The target is the UPF0235 protein OQ273_21240 from Hoeflea prorocentri, and the binder is an antibody Fv made of heavy-chain (HC) and light-chain (LC) variable domains.

Target sequence: MVLNVRLTPGASVDDLPGIESGADGRSYLKARVRSVAEKGKANMALITLLSKRTGLAKSSIHIRSGGKSRLKTVFLACAAGRMKDILARLENRS

Starting binder: VH: QVQLKESGPGLVAPSQSLSITCTVSGFSDTYYADHWVRQPPGKGLEWLGVIVGRLAQLYNSALMSRVSISKDNSKSQVFLKMKSLQTDDTAMYYCARGPIPTPDDPSNDLYWGQGTSVTVSS VL: QAVVTQESALTTSPGETVTLTCRSSTGAVTEDNYANWVQEKPDHLFTGLIGGTSIRTPGVPARFSGSLIGDKAALTITGAQTEDEAIYFCALEYDFRLVFGGGTKLTVL

Backbone model:
């Protein structure tokens, strides 16, 4: 499962505040993390946040593109039977 | 009772962009897979992409640089955007919606719109 | 990329049982491919019949059934009607990606 994520590092909270449309016509999951954007700390905080919210192991969560960008493509390695539940967990916070 | 209706521009000049809106009604849930499919004249079906729920988006790998899918559940609308159209993008364009399958409920049967004709011509 | 293959054409008669098949180039079709069947009638009217291999869309006549037979997905029409003359597409799902077959034209004579 592939997600588009807009990451805000250095925030006052670790959360998933909602979903927004980008100018490209695609949907983005907003993510805020306390960690600063340096030496991959924000990326690791994003993986931790997604792991806690989805119940997936961190090893199942991969940043495919945008490693240094605030716009990320994130791959979630999950069984097909988990996808509806995972999407519901990610979408319910908006 | 369930309905899907596509609304698009009909005629598009080469190199221009396409926007199609699918308006859906009669569904009781918001967690669906919303597909876009096209059929060029005299040919079979070509899958363009899907949005699953509001978040997961997948595209035909041959087209993924040109195709974007989004939706607005508050308006009951699903959107297709394509850029850099050429004459071989001439087709009937369809939205199709189905449930998100699970092992406990493996249904993914699709409800189809009537389609909208898009012609790419100078 | 998976290639999904169907019979190009089949002929049946009213009241007969006919089975359409759907094969994957990547191996056996399983329940994890959520085989999907769609009917096309003139003029470009698409009606969903089956999803998840065997689950009929509400309102689809009971004569349509879906199954796995050997390594293929199958659509069986038990007691074909003249109105069943149509093109039938299957689709197989791979990580939410749909791959359509080329379609089977069913003639009912």
């Amino acid at each position: 499962m592939v997600l588009n994520v807009r990451l805000t590092p250095g925030a006052s909270v670790d959360d998933l505040p909602g979903i927004e449309s980008g100018a490209d016509g695609r949907s983005y999951l907003k993510a805020r993390v306390r960690s600063v954007a340096e030496k991959g700390k924000a990326n690791m905080a994003l993986i931790t946040l997604l792991s806690k919210r989805t119940g997936l192991a961190k090893s199942s969560i991969h940043i495919r593109s945008g490693g240094k960008s605030r716009l990320k493509t994130v791959f979630l390695a999950c069984a097909a039977g988990r996808m509806k539940d995972i999407l519901a967990r990610l979408e319910n916070r908006s | 009772q369930v309905q899907l209706k596509e609304s698009g521009p009909g005629l598009v000049a080469p190199s221009q962009s396409l926007s199609i809106t699918c308006t859906v009604s009669g569904f009781s849930d918001t967690y669906y897979a919303d597909h876009w499919v096209r059929q060029p004249p005299g040919k079979g079906l070509e899958w363009l992409g899907v949005i699953v729920g509001r978040l997961a988006q997948l595209y035909n790998s041959a087209l993924m640089s040109r195709v974007s899918i989004s939706k607005d559940n508050s308006k009951s609308q699903v959107f297709l955007k394509m850029k850099s159209l050429q004459t071989d993008d001439t087709a009937m364009y369809y939205c199709a919606r189905g449930p998100i399958p699970t092992p406990d409920d493996p249904s993914n049967d699709l409800y189809w719109g009537q389609g909208t004709s898009v012609t790419v011509s100078s | 990329q998976a290639v999904v293959t169907q019979e190009s054409a089949l002929t049946t008669s009213p009241g007969e049982t006919v089975t359409l098949t759907c094969r994957s180039s990547t191996g056996a079709v399983t329940e994890d491919n959520y085989a999907n069947w769609v009917q096309e009638k003139p003029d470009h009217l698409f009606t969903g019949l089956i999803g998840g291999t065997s689950i009929r869309t509400p309102g689809v006549p009971a004569r349509f059934s879906g199954s796995l037979i050997g390594d293929k997905a199958a659509l069986t029409i038990t007691g074909a009607q003249t109105e069943d003359e149509a093109i039938y597409f299957c689709a197989l799902e791979y990580d939410f990606r749909l791959v359509f077959g080329g379609g089977t034209k069913l003639t009912v004579l």

The site combines a helical stretch of the target, from Ala80 to Glu91, with strand residues including Met1, Ile19 and Gly25 to Leu29. It offers hydrophobic side chains, accessible backbone and the charges of Lys84 and Glu91. Binder residues always carry HC or LC here, and numbering is sequential along each chain, not by an antibody scheme.

All structures and binding effects described here are predicted by computation, not measured. Each design is compared with the template, meaning the best design so far, which at first is the starting binder.

After HC A56V, the binder likely binds much tighter. This CDR-H2 position rests against target Met1 with either side chain, but valine adds two methyl groups, which plausibly fill the hydrophobic space better. Nearby, HC Arg54 gains a backbone hydrogen bond to target Ser27 and HC Gln57 bonds to the backbone of target Gly25, while several contacts with target Arg26 disappear. A small swap thus seems to reseat the loop, and this design becomes the template.

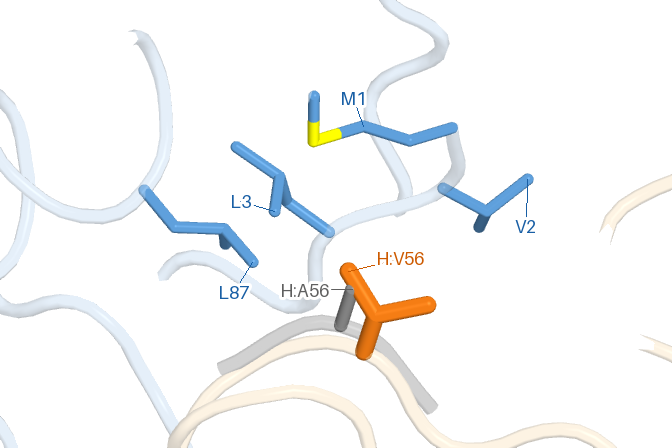
HC A56V beside target Met1, Val2, Leu3 and Leu87, with the old side chain gray, the new one orange and target residues blue. Dashes in these pictures mark polar contacts in a single prediction; the text follows the consensus of the predictions, so the two can differ.

With HC T102S and HC N108S, the modelled association with the target seems to deteriorate. In CDR-H3, HC Thr102 lies against target Lys84, which serine, lacking a methyl group, only grazes. HC position 108 has no lasting contact in either form. The salt bridge from HC Asp29 to target Lys84 also goes, so a looser hold on that lysine may explain the result. The template stays.

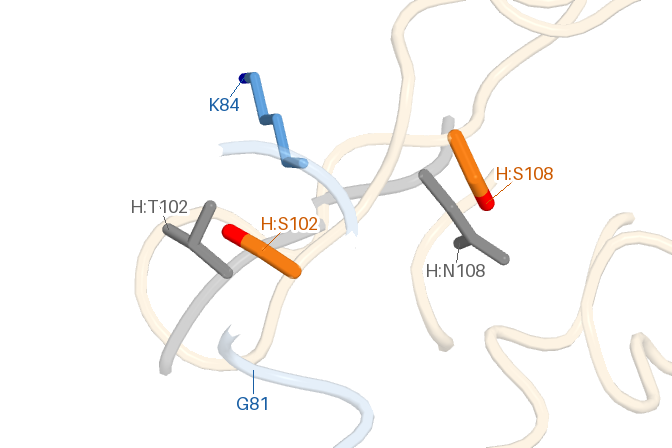
HC T102S and HC N108S, shown with target Gly81 and Lys84.

The binder with HC P101N is predicted to underperform the template. The proline only brushes target Ala80, and asparagine finds no steady partner. Its neighbours shift, however: HC Thr102 moves from target Lys84 to Gly81, and HC Pro103 from target Gly81 to Ala80. Proline restricts the backbone, so it probably serves here by shaping CDR-H3, and it is retained.

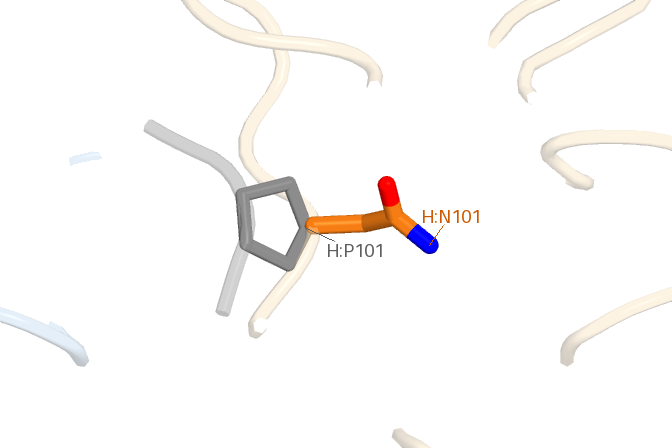
HC P101N, with no target residue near enough to be drawn.

Computationally, the binder carrying HC G53N and HC Q57K compares very unfavorably with the template. Beforehand, HC Gly53 sits just within reach of target Leu87 and Glu91, while HC Gln57 hydrogen-bonds to the backbone of target Gly25 and Ser27 and leans on Arg26. The new design cannot be placed reliably, so its contacts are unknown. Asparagine may crowd the loop, or lysine may sacrifice those bonds while bringing positive charge near the arginine.

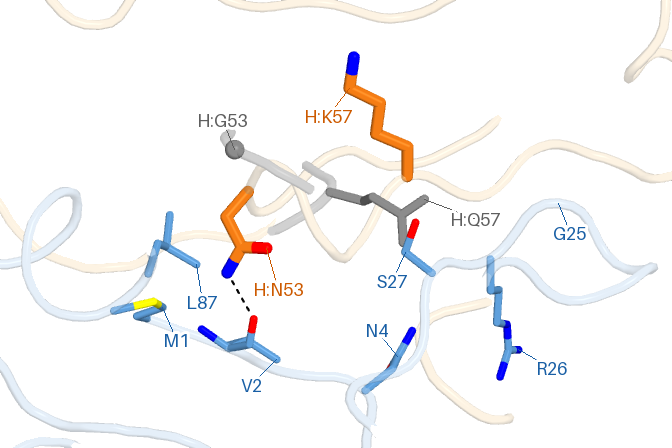
HC G53N and HC Q57K, with target residues including Gly25, Arg26, Ser27 and Leu87.

Applied together, HC Y31L and HC G53I are predicted to be highly detrimental to binding. In the template, HC Tyr31 of CDR-H1 covers target Lys84, Ala88 and Glu91, but no trustworthy arrangement emerges after the swaps. This design and the previous one both replace HC Gly53, which suggests that the loop needs glycine's small size or backbone freedom, though neither isolates that swap.

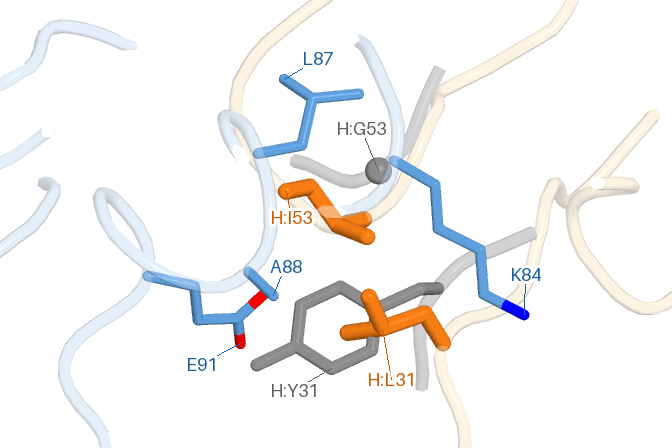
HC Y31L and HC G53I near target Lys84, Leu87, Ala88 and Glu91.

Here HC R54Y and LC F96Y are examined, and predicted binding is enhanced. HC Tyr54 keeps the arginine's contacts with target Ile19 and Glu91 and its backbone hydrogen bonds to target Ser27 and Glu91. LC Tyr96, in CDR-L3, stays on target Met83. The gains appear elsewhere: HC Val52 settles against target Met83 and Leu87, and HC Leu55 adds a backbone bond to target Glu91. Either swap could be responsible, and both enter the template.

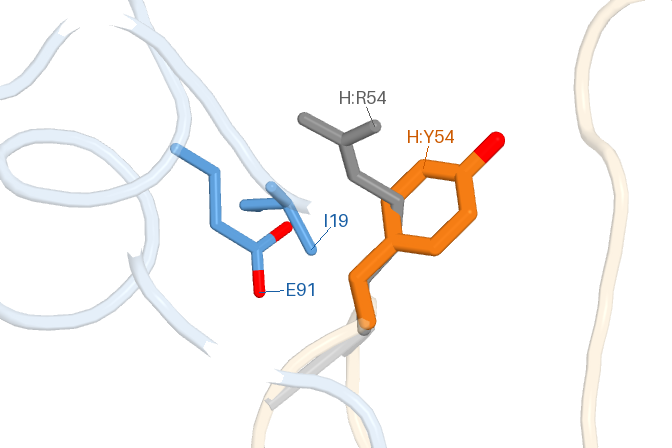
HC R54Y beside target Ile19 and Glu91.

After HC D29E and LC Y96F, the binder is expected to bind more loosely. The longer acid in CDR-H1 still forms a salt bridge with target Lys84, and the restored phenylalanine still meets target Met83. However, HC Tyr31 loses touch with that lysine, and HC Val52 and HC Val56 with that methionine. Conservative swaps can apparently keep their own contacts while unsettling others.

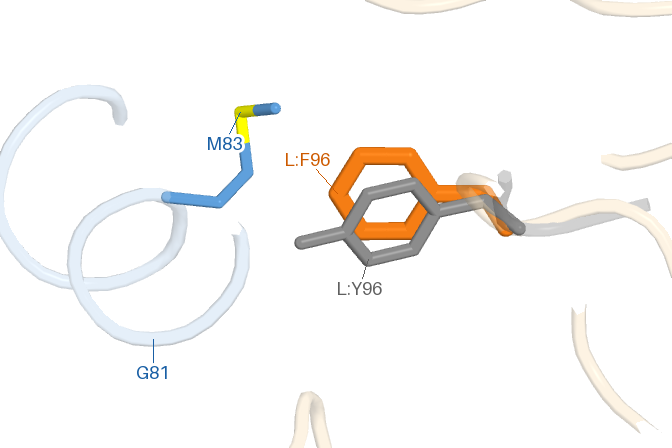
LC Y96F beside target Gly81 and Met83.

With HC I100S and HC T102V, the computed association deteriorates sharply. Both original CDR-H3 side chains press against target Lys84, whose long hydrocarbon stem offers a nonpolar surface. Serine removes most of isoleucine's bulk, and valine replaces threonine's hydroxyl with a methyl group. Either might disrupt the fit around the lysine, but the new complex is too uncertain to show how.

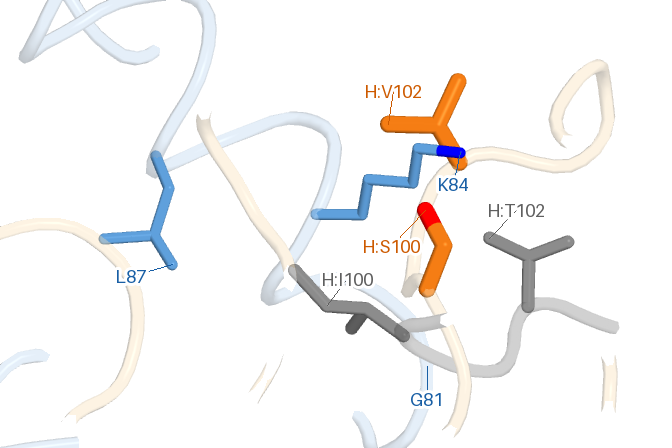
HC I100S and HC T102V, overlaid on the template's pose, with target Gly81, Lys84 and Leu87.

The binder with HC Y31F and HC Y54G falls short of the template in the predictions. HC Phe31 touches more of the target but lacks the hydroxyl for tyrosine's hydrogen bond to target Asn92. HC Gly54 keeps a backbone bond to target Glu91, yet loses the one to Ser27 and the packing against Ile19 and Glu91. Meanwhile HC Asp29 trades target Lys84 for Arg93. Removing the side chain at HC position 54 is a plausible cost, though the swaps are not separated.

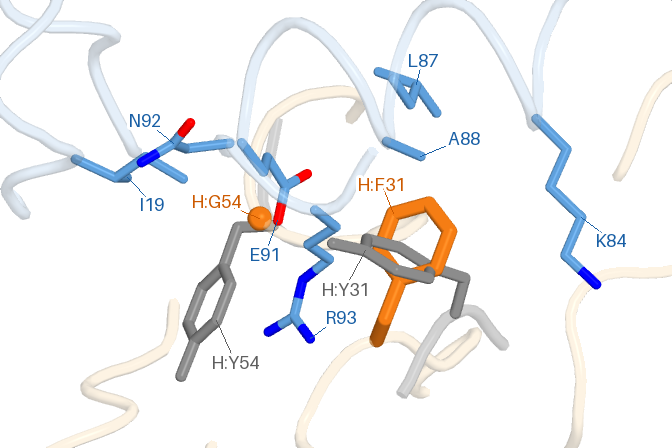
HC Y31F and HC Y54G among target Ile19, Lys84, Leu87, Ala88, Glu91, Asn92 and Arg93.

Computationally, the binder carrying HC Y54K alone binds less well than the template. Lysine preserves the contacts with target Ile19 and Glu91 and both backbone hydrogen bonds, but gains no salt bridge despite the nearby glutamate. The only loss is between HC Leu55 and target Leu3, so the contacts explain little of this result.

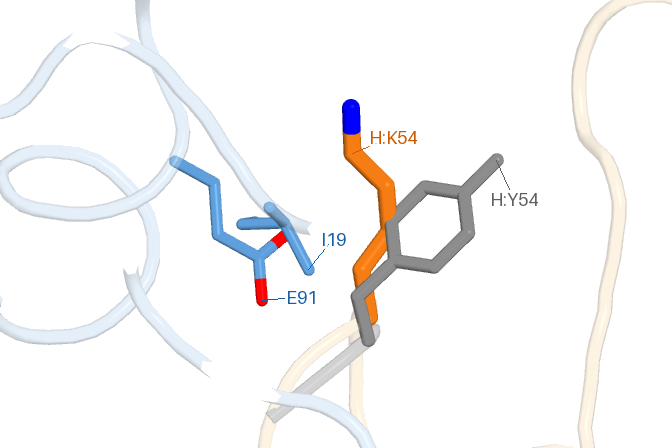
HC Y54K beside target Ile19 and Glu91.

Applied to the template, HC Y31F and LC Y96R are predicted to harm binding. HC Phe31 picks up target Leu87 but gives up target Lys84 and the hydrogen bond to Asn92. LC Arg96 remains on target Met83 and reaches the backbone of Ala80, while HC Val56 slips off that methionine. The added hydrogen bond apparently does not make up for the losses.

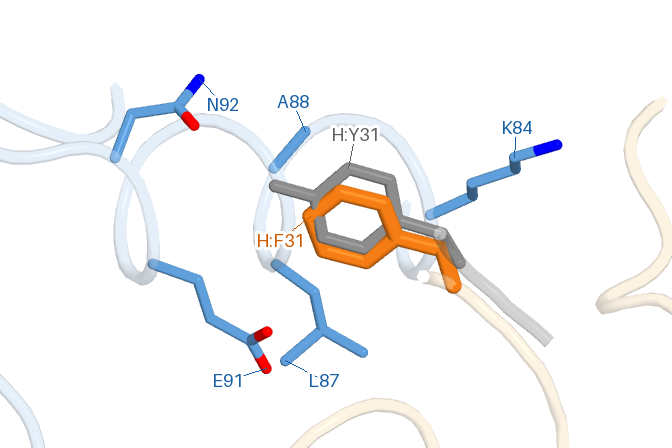
HC Y31F with target Lys84, Leu87, Ala88, Glu91 and Asn92.

Here the swap is HC P103E, and predicted binding is essentially unaffected. Proline rests on target Gly81, whereas glutamate only skims it, and no other contact changes. This part of CDR-H3 therefore seems to contribute little. The template keeps its proline.

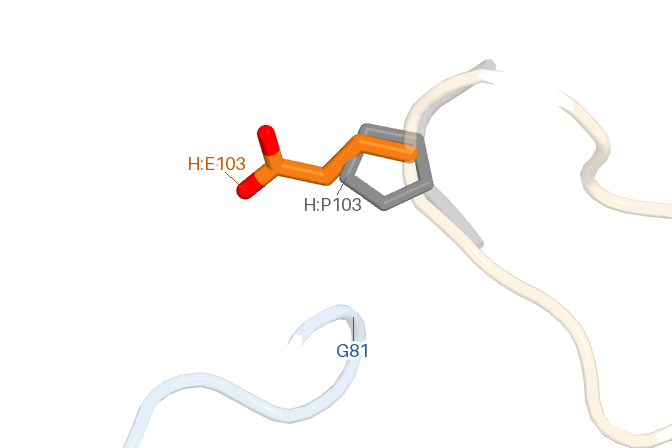
HC P103E beside target Gly81.

After HC Y31L and HC Y54K, the binder is predicted to bind tighter. HC Leu31 sits on target Leu87 and Ala88, giving up tyrosine's contacts with target Lys84, Glu91 and Asn92, and the HC Asp29 salt bridge also goes. HC Lys54 keeps its predecessor's contacts. Since HC Y54K alone is unfavorable, leucine appears to supply the gain in this setting, perhaps by matching the nonpolar patch on the helix. That also casts more suspicion on HC G53I in the earlier pairing. Both swaps join the template.

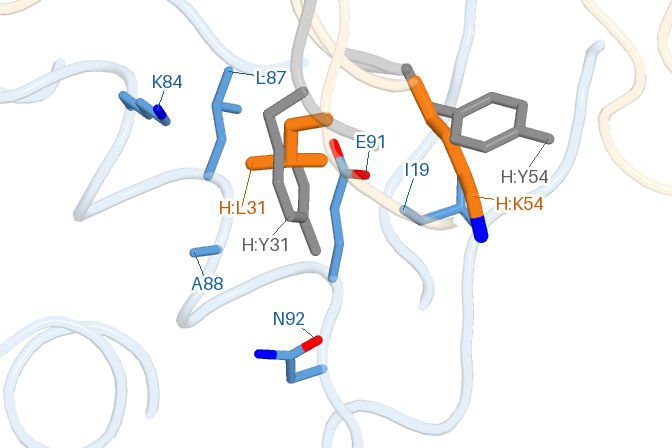
HC Y31L and HC Y54K with target Ile19, Lys84, Leu87, Ala88, Glu91 and Asn92.

With HC G53D and HC L55G, the modelled association seems to weaken greatly. HC Leu55 normally nestles among target Ile19, Leu29, Leu87, Leu90 and Glu91, spanning strands and helix. Glycine would leave that largely hydrophobic space empty, while aspartate adds bulk and negative charge near target Glu91. No dependable binding geometry results, so both explanations remain inferences.

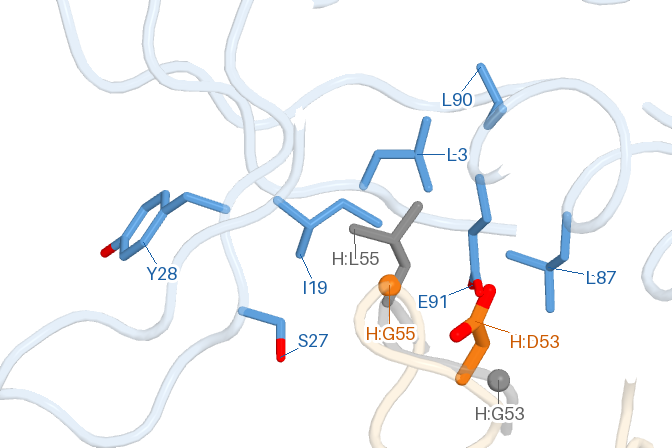
HC G53D and HC L55G, overlaid on the template's pose, with target residues including Ile19, Leu87, Leu90 and Glu91.

The binder with HC T102S and HC P103E is predicted to roughly match the template. This time serine stays against target Lys84, and glutamate again makes only glancing contact with target Gly81. The smaller residue at HC position 102 may be tolerable as long as the lysine contact survives. Neither swap is carried forward.

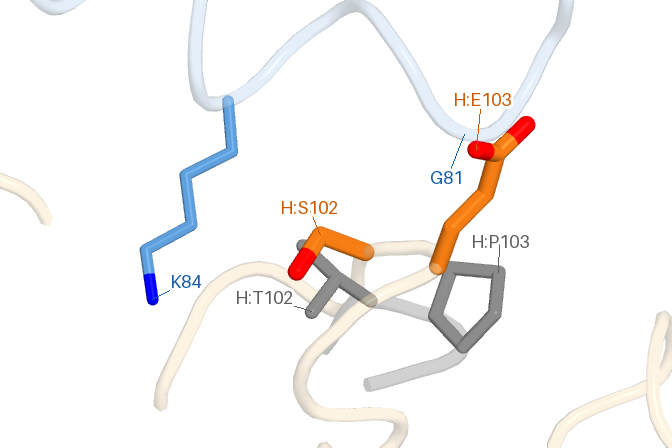
HC T102S and HC P103E beside target Gly81 and Lys84.

Computationally, the binder carrying HC L55Y and LC Y96R compares unfavorably with the template. HC Tyr55 reaches target Gly18 and Tyr28 but leaves Leu87, and hydrogen bonds from HC Lys54 to target Ser27 and from HC Gln57 to target Gly25 are lost. LC Arg96 keeps the contacts that tyrosine now makes with target Met83 and the Ala80 backbone. The larger ring may push CDR-H2 off the strand, although the arginine could share the blame.

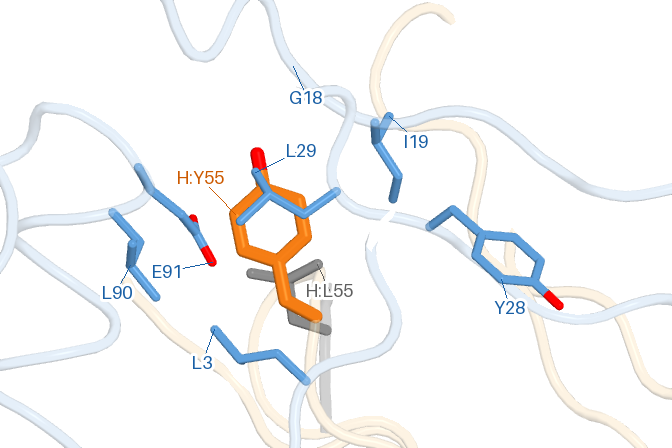
HC L55Y among target Leu3, Gly18, Ile19, Tyr28, Leu29, Leu90 and Glu91.

Applied to this binder, HC L58R and HC T102S are predicted to be detrimental. HC position 58 has no stable target contact before or after, and HC Ser102 sits only at the edge of target Gly81 and Lys84. HC Asp105 gains a salt bridge to that lysine and HC Ile100 a backbone bond, but HC Val52 leaves target Leu87 and LC Tyr96 loses its bond to target Ala80. The new polar contacts seem insufficient compensation.

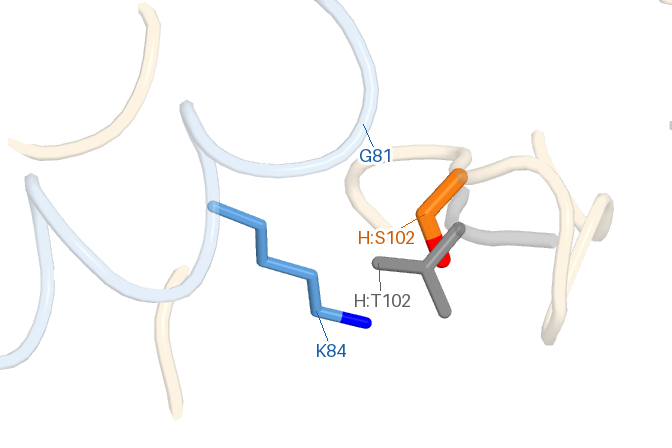
HC T102S beside target Gly81 and Lys84.

Here HC I100V is examined, and computed binding is diminished. Valine, one carbon smaller, still touches target Lys84 and even adds a backbone hydrogen bond to it. However, HC Leu31 shifts from target Ala88 to Lys84, and HC Val52 parts from target Met83. Isoleucine's bulk may help keep the surrounding residues aligned along the helix.

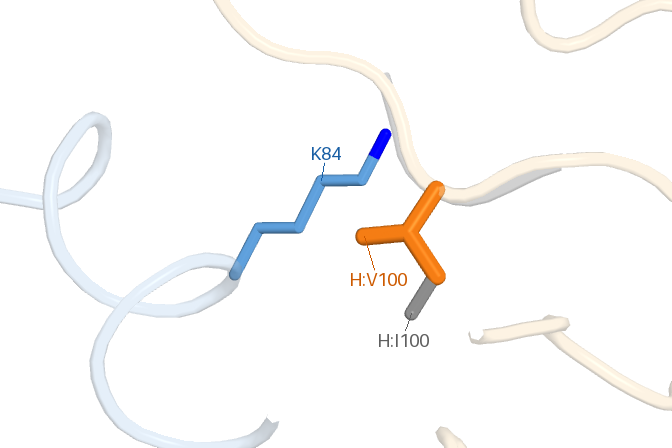
HC I100V beside target Lys84.

The best design overall is the template formed by adding HC Y31L and HC Y54K. Relative to the start it carries HC Y31L, HC R54K, HC A56V and LC F96Y, and its predicted binding is far better.

Final binder: VH: QVQLKESGPGLVAPSQSLSITCTVSGFSDTLYADHWVRQPPGKGLEWLGVIVGKLVQLYNSALMSRVSISKDNSKSQVFLKMKSLQTDDTAMYYCARGPIPTPDDPSNDLYWGQGTSVTVSS VL: QAVVTQESALTTSPGETVTLTCRSSTGAVTEDNYANWVQEKPDHLFTGLIGGTSIRTPGVPARFSGSLIGDKAALTITGAQTEDEAIYFCALEYDYRLVFGGGTKLTVL

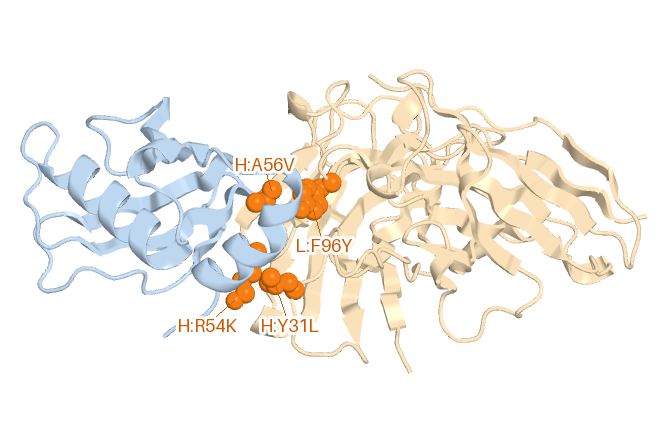
The whole final complex, with the target pale blue, the binder pale orange and the side chains that differ from the start as orange spheres.

For this target, the predictions favor a core of medium-sized aliphatic side chains in CDR-H2. HC Leu55 fits between the target's strands and helix, while HC Val52 and HC Val56 cover target Met83 and Leu87, with valine at HC position 56 giving the clearest single gain. HC Gln57 and the backbone of HC position 54 tie the loop to the target's strand. That latter position seems to suit a side chain long enough to reach target Ile19, with lysine favored only in the company of HC Leu31.

Along the helix, the predictions favor HC Leu31 on target Leu87 and Ala88, HC Ile100 and HC Thr102 on target Lys84, and LC Tyr96 on target Met83 and Ala80. HC Pro101 appears to support the loop, whereas HC position 103 tolerates glutamate. They argue against shortening HC Ile100 and, on evidence from paired swaps only, against replacing HC Gly53 or HC Gln57, making HC Leu55 much smaller or larger, or putting arginine at LC position 96. Extra hydrogen bonds and salt bridges are not predicted to pay here when they come at the expense of the existing packing.